The nanobody covered a surface of the antitoxin PezA that ran from a helix near the N-terminus, across a partly acidic loop, to the helices beyond it, mixing hydrophobic patches with charged side chains.

Target sequence: MILGERIKLLRKTLNLSQSEFGKKLGITESAVCSYENNRRIPSEQVIMAICREFNVNRPWLMDDEKNDMFLPEPIGILDELIVQYNLNDTEMEILKNYLALSITEREEFIKTLKKIF

Starting nanobody: QVQLVESGGGLVQAGGSLRLSCAASGFTVSNYAMHWYRQAPGKEREWVAAIYPSGGETHYADSVKGRFTISRDNAKNTVYLQMNSLKPEDTAVYYCNVVQPGLSGRFYTYWGQGTQVTVSS

Co-folded model of the target and the binder:
Amino acid sequence: MILGERIKLLRKTLNLSQSEFGKKLGITESAVCSYENNRRIPSEQVIMAICREFNVNRPWLMDDEKNDMFLPEPIGILDELIVQYNLNDTEMEILKNYLALSITEREEFIKTLKKIF
Amino acid sequence: QVQLVESGGGLVQAGGSLRLSCAASGFTVSNYAMHWYRQAPGKEREWVAAIYPSGGETHYADSVKGRFTISRDNAKNTVYLQMNSLKPEDTAVYYCNVVQPGLSGRFYTYWGQGTQVTVSS
Repeated sequence: MILGERIKLLRKTLNLSQSEFGKKLGITESAVCSYENNRRIPSEQVIMAICREFNVNRPWLMDDEKNDMFLPEPIGILDELIVQYNLNDTEMEILKNYLALSITEREEFIKTLKKIF
Repeated sequence: QVQLVESGGGLVQAGGSLRLSCAASGFTVSNYAMHWYRQAPGKEREWVAAIYPSGGETHYADSVKGRFTISRDNAKNTVYLQMNSLKPEDTAVYYCNVVQPGLSGRFYTYWGQGTQVTVSS
């Protein structure tokens, strides 16, 4: 496979649209499409961003059929909680959205909930 | 709770066939990308094949294209690797894996224990 095909394989493995993939990298959907179809060669900065953002094993990306696609990554504390407590999809969304709030936003949210309860 | 268990490996003559199975539990195989890798003695592990979520689009390494077929049976929650026209260079431990998104925005890879395939000349 050539580089554009490996980028597509990576994106499809992550189950991301070209738009979502580009958004995570700070590039346009059009740029992603151009890379995947070999119309443009990604810069070194783009290659580094792909590896950093998705924990990709650079030898796999640059050197076809060799090495694991991803480097090992320890499970983060949020993902450990999901597994340990067997959270459903709704519970996961609530937890993720709540923890994405700033400290001030969480305080206001709790204040509002206390008025209802 | 993700578990992957490979089976179906063994000793086979060159030119023969084997079908590997990867029984999954703790997730639904059609919702995630599933891969086969292999590792020959003294070599780095190499990617072999992928089957993608939903539509079941597949990709293969050039070294196995036309000889190997990845598939899945959603009812059994199992992924297969049909290996035809086997060569001595296909001798390796074969691993399946799954890639899942975490809520933190990170992606996690889970591996099976592997199954040995030995192709004699």

All structures and outcomes here were computed, and none was measured in a laboratory. Numbering is sequential along each chain. Each round made two replacements in the parent, the best nanobody so far, so neither could be judged alone.

## Round 1: positions 57 and 106

With tyrosine in place of Glu57 and glutamate in place of Arg106, predicted binding suffered badly. The variant could not be placed reliably. Glu57 in CDR2 had formed a salt bridge with target Lys12, and Arg106 in CDR3 another with target Glu73. Both charge pairs were removed, and the new glutamate probably faced repulsion.

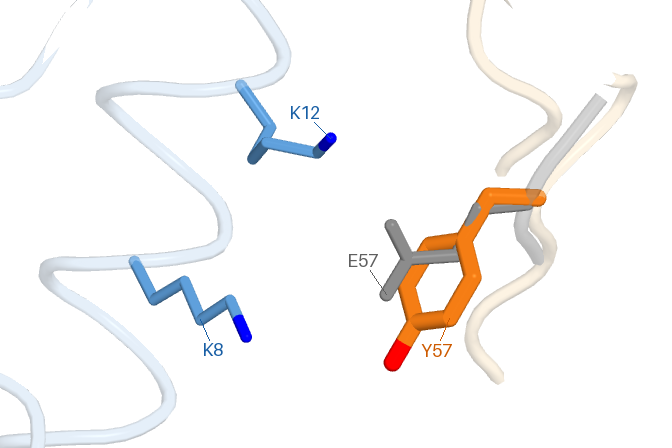
Tyrosine in place of Glu57, overlaid on the parent's pose near target Lys8 and Lys12, with the old side chain gray, the new orange and target residues blue. The close-ups each come from a single predicted structure, whose polar contacts are dashed; the description keeps to bonds found in a majority of the models.

## Round 2: positions 35 and 103

The variant with leucine in place of His35 and isoleucine in place of Leu103 had far lower predicted affinity, and no dependable pose. His35 in CDR1 had hydrogen-bonded to target Thr13, which a leucine side chain cannot do. Leu103 in CDR3 had nestled against target Leu78, Ile82, Met92 and Lys96.

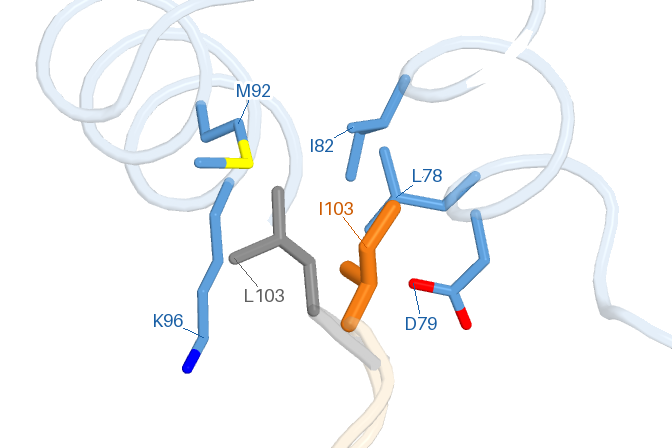
Isoleucine in place of Leu103, overlaid on the parent's pose near target Leu78, Ile82 and Met92.

## Round 3: positions 106 and 110

For histidine in place of Arg106 and aspartate in place of Tyr110, the prediction was a loss of affinity. Histidine, shorter and mostly neutral, gave up the bridge to target Glu73 and rested against Asn55. Tyr110 had covered target Ile75, whereas aspartate found no lasting partner.

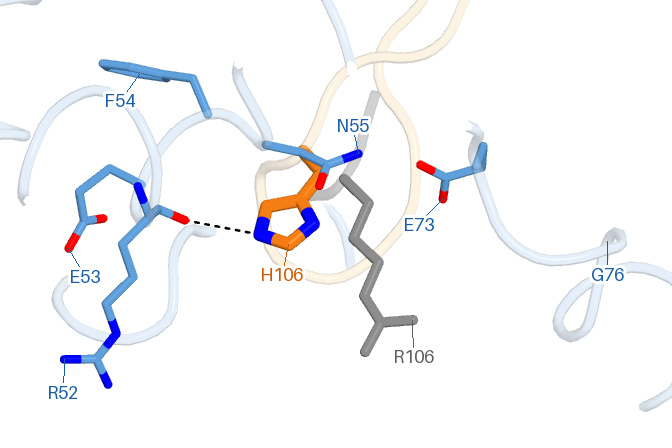
Histidine in place of Arg106, with target Asn55 and Glu73.

## Round 4: positions 102 and 109

As a result of aspartate in place of Gly102 and valine in place of Thr109, much predicted affinity was lost, and the pose became uncertain. These CDR3 residues had only grazed target Asp79 and Phe70, respectively, so lost contacts explained little. The loop may have needed glycine's flexibility.

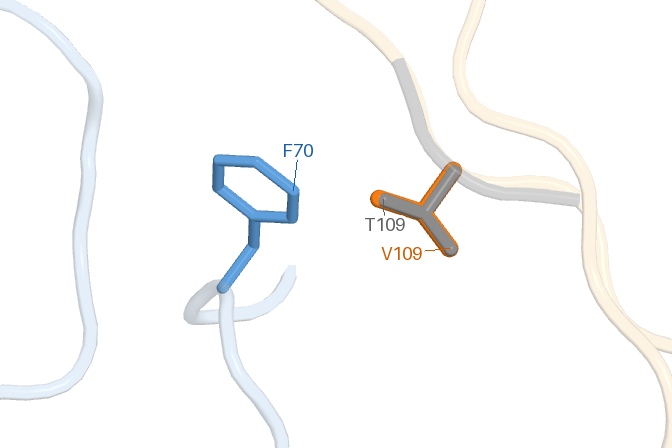
Valine in place of Thr109, overlaid on the parent's pose beside target Phe70.

## Round 5: positions 33 and 104

With glutamine in place of Ala33 and glycine in place of Ser104, modelled binding suffered severely, and no convincing complex emerged. Ala33 in CDR1 had sat against target Thr13, perhaps leaving too little room for glutamine. Glycine removed the hydroxyl from Ser104, which had hydrogen-bonded to target Asp79.

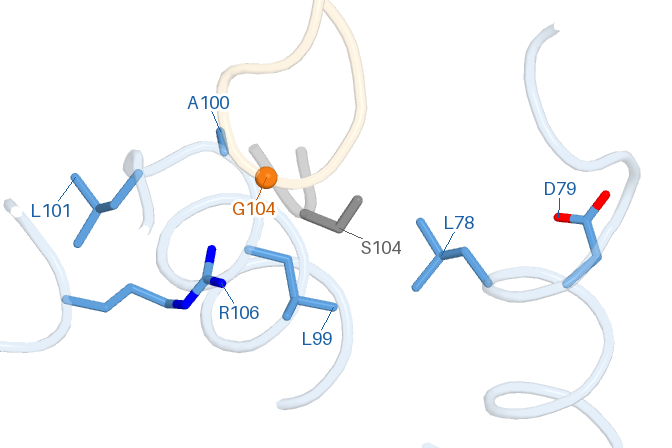
Glycine in place of Ser104, with target Leu78, Asp79 and Ala100.

## Round 6: positions 53 and 99

The variant with tyrosine in place of Pro53 and isoleucine in place of Val99 fell far below the parent in predicted affinity. Its placement was unreliable. Pro53 in CDR2 had touched target Asn15, and Val99 in CDR3 had fitted against target Thr13 and Phe70. Either larger residue could have caused crowding.

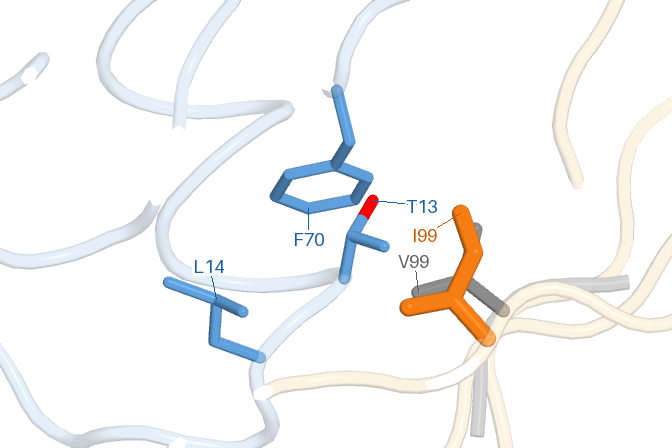
Isoleucine in place of Val99, with target Thr13, Leu14 and Phe70.

## Round 7: positions 99 and 108

For aspartate in place of Val99 and histidine in place of Tyr108, the predicted loss of affinity was large, with no settled pose. Aspartate probably suited the surface of target Phe70 poorly. Tyr108 had lain along target Glu73 and Ile75 and hydrogen-bonded to Asp79 and the Gly76 backbone, a span histidine might not cover.

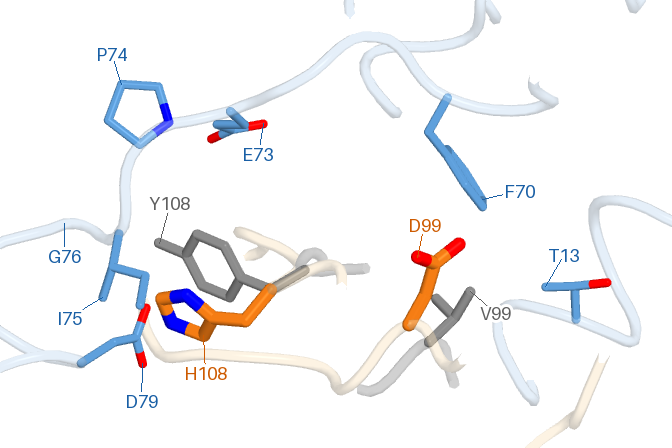
Histidine in place of Tyr108 and aspartate in place of Val99, overlaid on the parent's pose near target Thr13, Phe70 and Asp79.

## Round 8: positions 33 and 102

Proline in place of Ala33 and asparagine in place of Gly102 cost a great deal of predicted affinity. The complex was again ill defined. Proline may have distorted the backbone facing target Thr13, while this second replacement of Gly102, near target Asp79, fitted a possible need for glycine there.

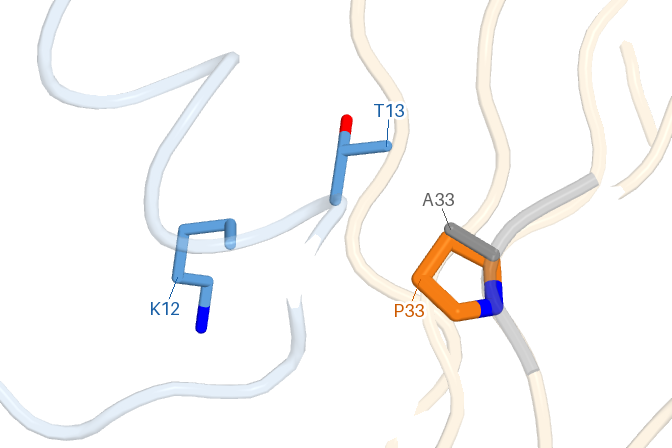
Proline in place of Ala33, overlaid on the parent's pose near target Lys12 and Thr13.

## Round 9: positions 103 and 107

With tyrosine in place of Leu103 and methionine in place of Phe107, predicted binding suffered. Of leucine's target partners, tyrosine kept only Leu78. Methionine retained target Leu14, traded Phe54 for Phe70 and made a backbone hydrogen bond to Asn55. Framework Tyr37 and Arg45 lost their bonds to the backbone of target Met69 and Asn67, which may have mattered more.

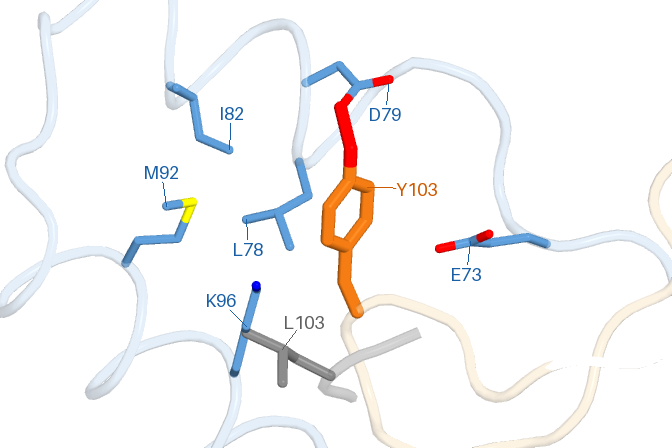
Tyrosine in place of Leu103, with target Leu78, Ile82 and Met92.

## Round 10: positions 105 and 107

The variant with alanine in place of Gly105 and asparagine in place of Phe107 had lower predicted affinity. Gly105 had skimmed target Lys24, and alanine only brushed the region around Phe54 and Glu73. Asparagine exchanged hydrophobic contact with target Leu14 and Phe54 for a hydrogen bond to the Phe54 backbone. Binder Tyr108 also slipped off target Ile75.

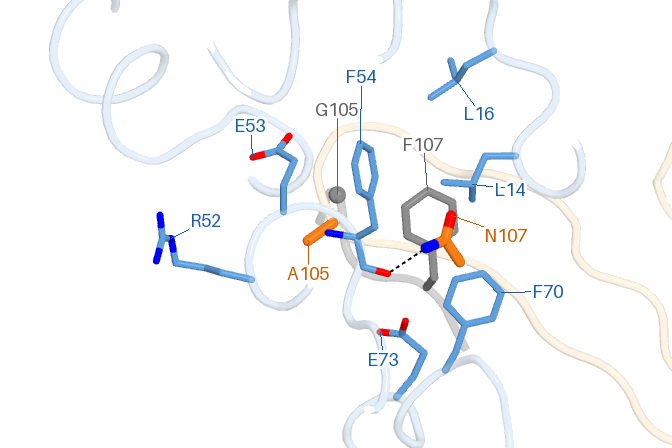
Asparagine in place of Phe107 and alanine in place of Gly105, with target Leu14, Phe54 and Glu73.

## Round 11: positions 52 and 107

For tryptophan in place of Tyr52 and isoleucine in place of Phe107, the prediction was a steep loss of affinity, without a trustworthy pose. Tyr52 in CDR2 had leaned on target Leu9 and Lys12, where tryptophan may have been too bulky. Branched isoleucine may have fitted Leu14 and Phe54 less well than a flat ring.

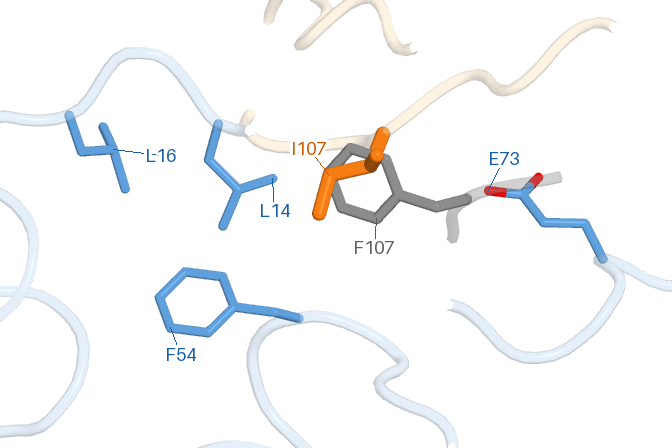
Isoleucine in place of Phe107, with target Leu14, Leu16 and Phe54.

## Round 12: positions 52 and 99

As a result of asparagine in place of Tyr52 and isoleucine in place of Val99, predicted affinity dropped sharply, leaving the pose unresolved. Asparagine offered target Lys12 neither a ring nor a charge. Isoleucine's second poor showing suggested a tight fit against target Thr13 and Phe70.

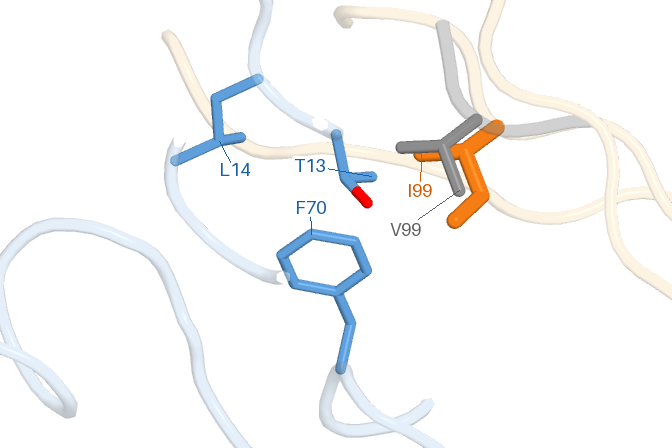
Isoleucine in place of Val99, beside target Thr13 and Phe70.

## Round 13: positions 53 and 57

With leucine in place of Pro53 and tryptophan in place of Glu57, computed binding weakened. Leucine kept the contact with target Asn15, but tryptophan merely grazed Lys12, forfeiting the salt bridge. Framework Tyr37 and Trp111 also let go of target Met69 and Asp68.

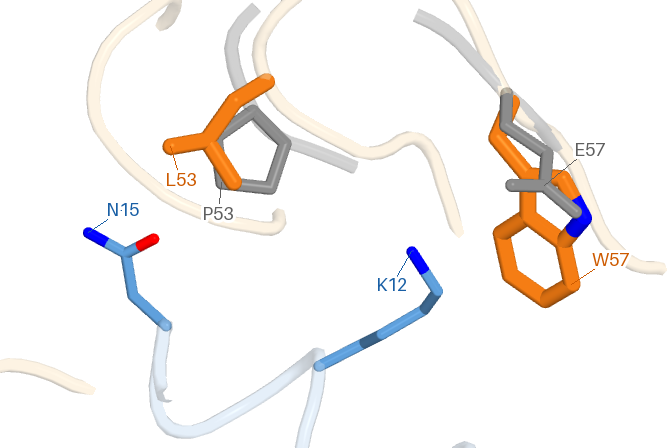
Leucine in place of Pro53 and tryptophan in place of Glu57, with target Lys12 and Asn15 and the parent overlaid on the new pose.

## Round 14: positions 101 and 106

The variant with arginine in place of Pro101 and lysine in place of Arg106 had higher predicted affinity and became the parent. The local contacts did not explain this. Pro101 had lacked a steady partner, arginine approached the like-charged target Lys24, and lysine lost the bridge to Glu73. Binder Glu57 lost its bridge too. The benefit may have come from resettling, as binder His35, Arg45 and His59 gained contact with target Leu9, Asp68 and Met1, respectively.

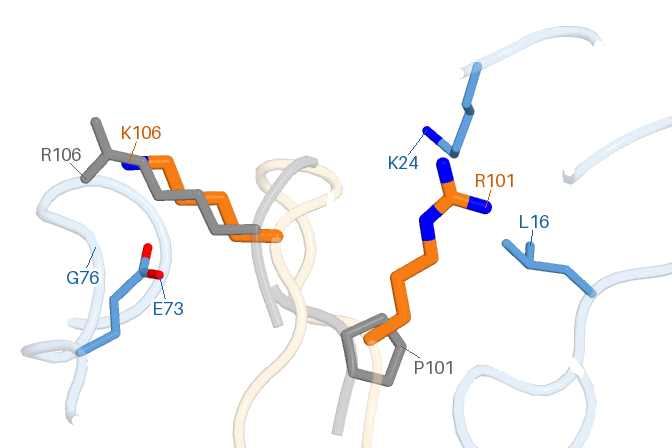
Lysine in place of Arg106 and arginine in place of Pro101, with target Lys24 and Glu73.

## Round 15: positions 52 and 107

For aspartate in place of Tyr52 and asparagine in place of Phe107, the prediction was a gain of affinity, and both were carried forward. Aspartate gave up target Lys8 and Leu9 but stayed against the oppositely charged Lys12, while binder Ala50 and His59 reached Leu9. Asparagine left target Leu14 and Leu16, touched Phe70 and hydrogen-bonded to Glu73 and the Phe54 backbone. Given round 10, its value probably depended on the accompanying residues.

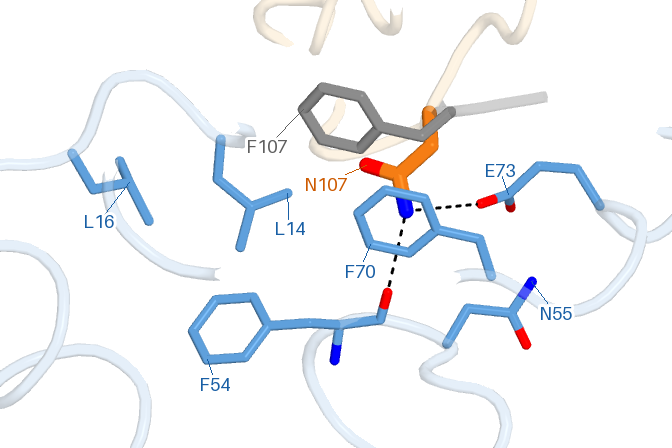
Asparagine in place of Phe107, with target Phe54, Phe70 and Glu73.

## Round 16: positions 33 and 103

As a result of valine in place of Ala33 and serine in place of Leu103, predicted affinity was gained, giving a new parent. Valine kept target Thr13 and added Lys12, apparently compact enough to fit. Leu103 had by then touched only target Ala100, so serine sacrificed little in hydrogen-bonding to Asp89. Binder Asp52 now formed a salt bridge with target Lys12.

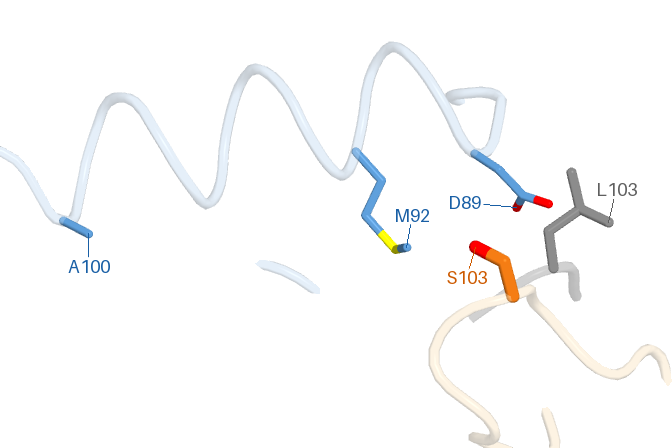
Serine in place of Leu103, with target Asp89, Met92 and Ala100.

## Round 17: positions 104 and 108

With phenylalanine in place of Ser104 and aspartate in place of Tyr108, predicted binding suffered greatly. The pose shifted, and neither new residue held a contact. Ser104 had rested on target Met92, while Tyr108 had hydrogen-bonded to Asp79 and covered Val83. Aspartate was probably repelled by that acidic partner.

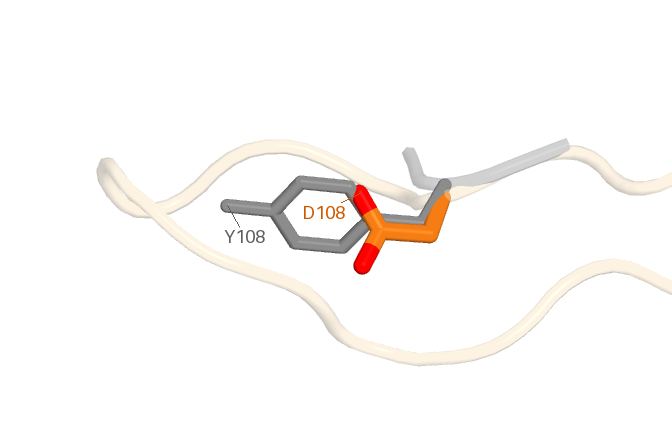
Aspartate in place of Tyr108, with the parent overlaid on the new pose and no target residue near enough to draw.

## Round 18: positions 52 and 103

The variant with glycine in place of Asp52 and threonine in place of Ser103 had lower predicted affinity. Glycine abandoned the bridge to target Lys12. Threonine, despite its hydroxyl, lost target Asp89, perhaps because of its branching. A new bridge from binder Glu57 to target Lys8 apparently did not compensate.

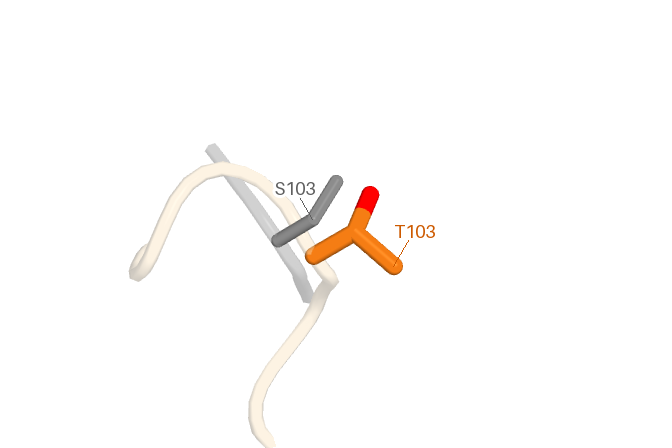
Threonine in place of Ser103, with the parent overlaid on the new pose and no target residue near enough to draw.

## The final design

The round 16 design was the best overall, with a confidently modelled interface and far better predicted binding than the start. It carried Val33, Asp52, Arg101, Ser103, Lys106 and Asn107.

Final nanobody: QVQLVESGGGLVQAGGSLRLSCAASGFTVSNYVMHWYRQAPGKEREWVAAIDPSGGETHYADSVKGRFTISRDNAKNTVYLQMNSLKPEDTAVYYCNVVQRGSSGKNYTYWGQGTQVTVSS

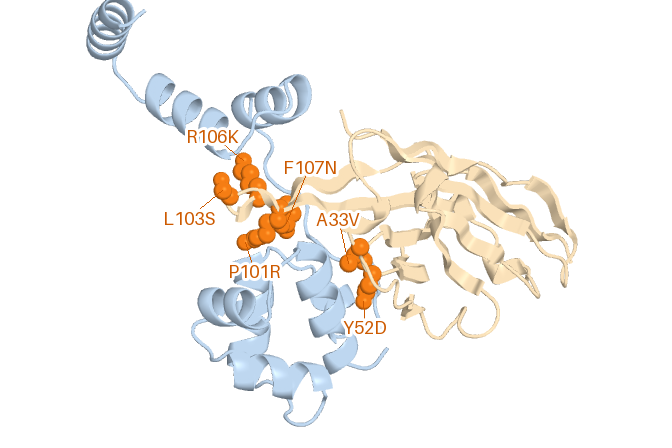
The final complex, with PezA pale blue, the nanobody pale orange and side chains differing from the start as orange spheres.

Against PezA's first helix, the predictions favored compact hydrophobic residues at binder positions 33 and 99, His35 bonding to target Thr13, and an acid at 52 paired with target Lys12. Framework Trp47 covered target Met1 and Leu9, while Tyr37, Glu44, Arg45 and Trp111 held the target loop from Asn67 to Met69.

In CDR3, they favored partners for the target's acids: a small hydroxyl at 103 for Asp89, and Lys106 and Tyr108 for Asp79. Binder Arg101 lay against target Leu14 and Phe54, Ser104 against Met92, and Asn107 bonded to the Phe54 backbone.

With the caveat that replacements always came in pairs, the predictions argued against acids at 106, 108 or 110, extra bulk at 52, 99 or 104, replacing Gly102, and loosening the framework's hold on the target loop.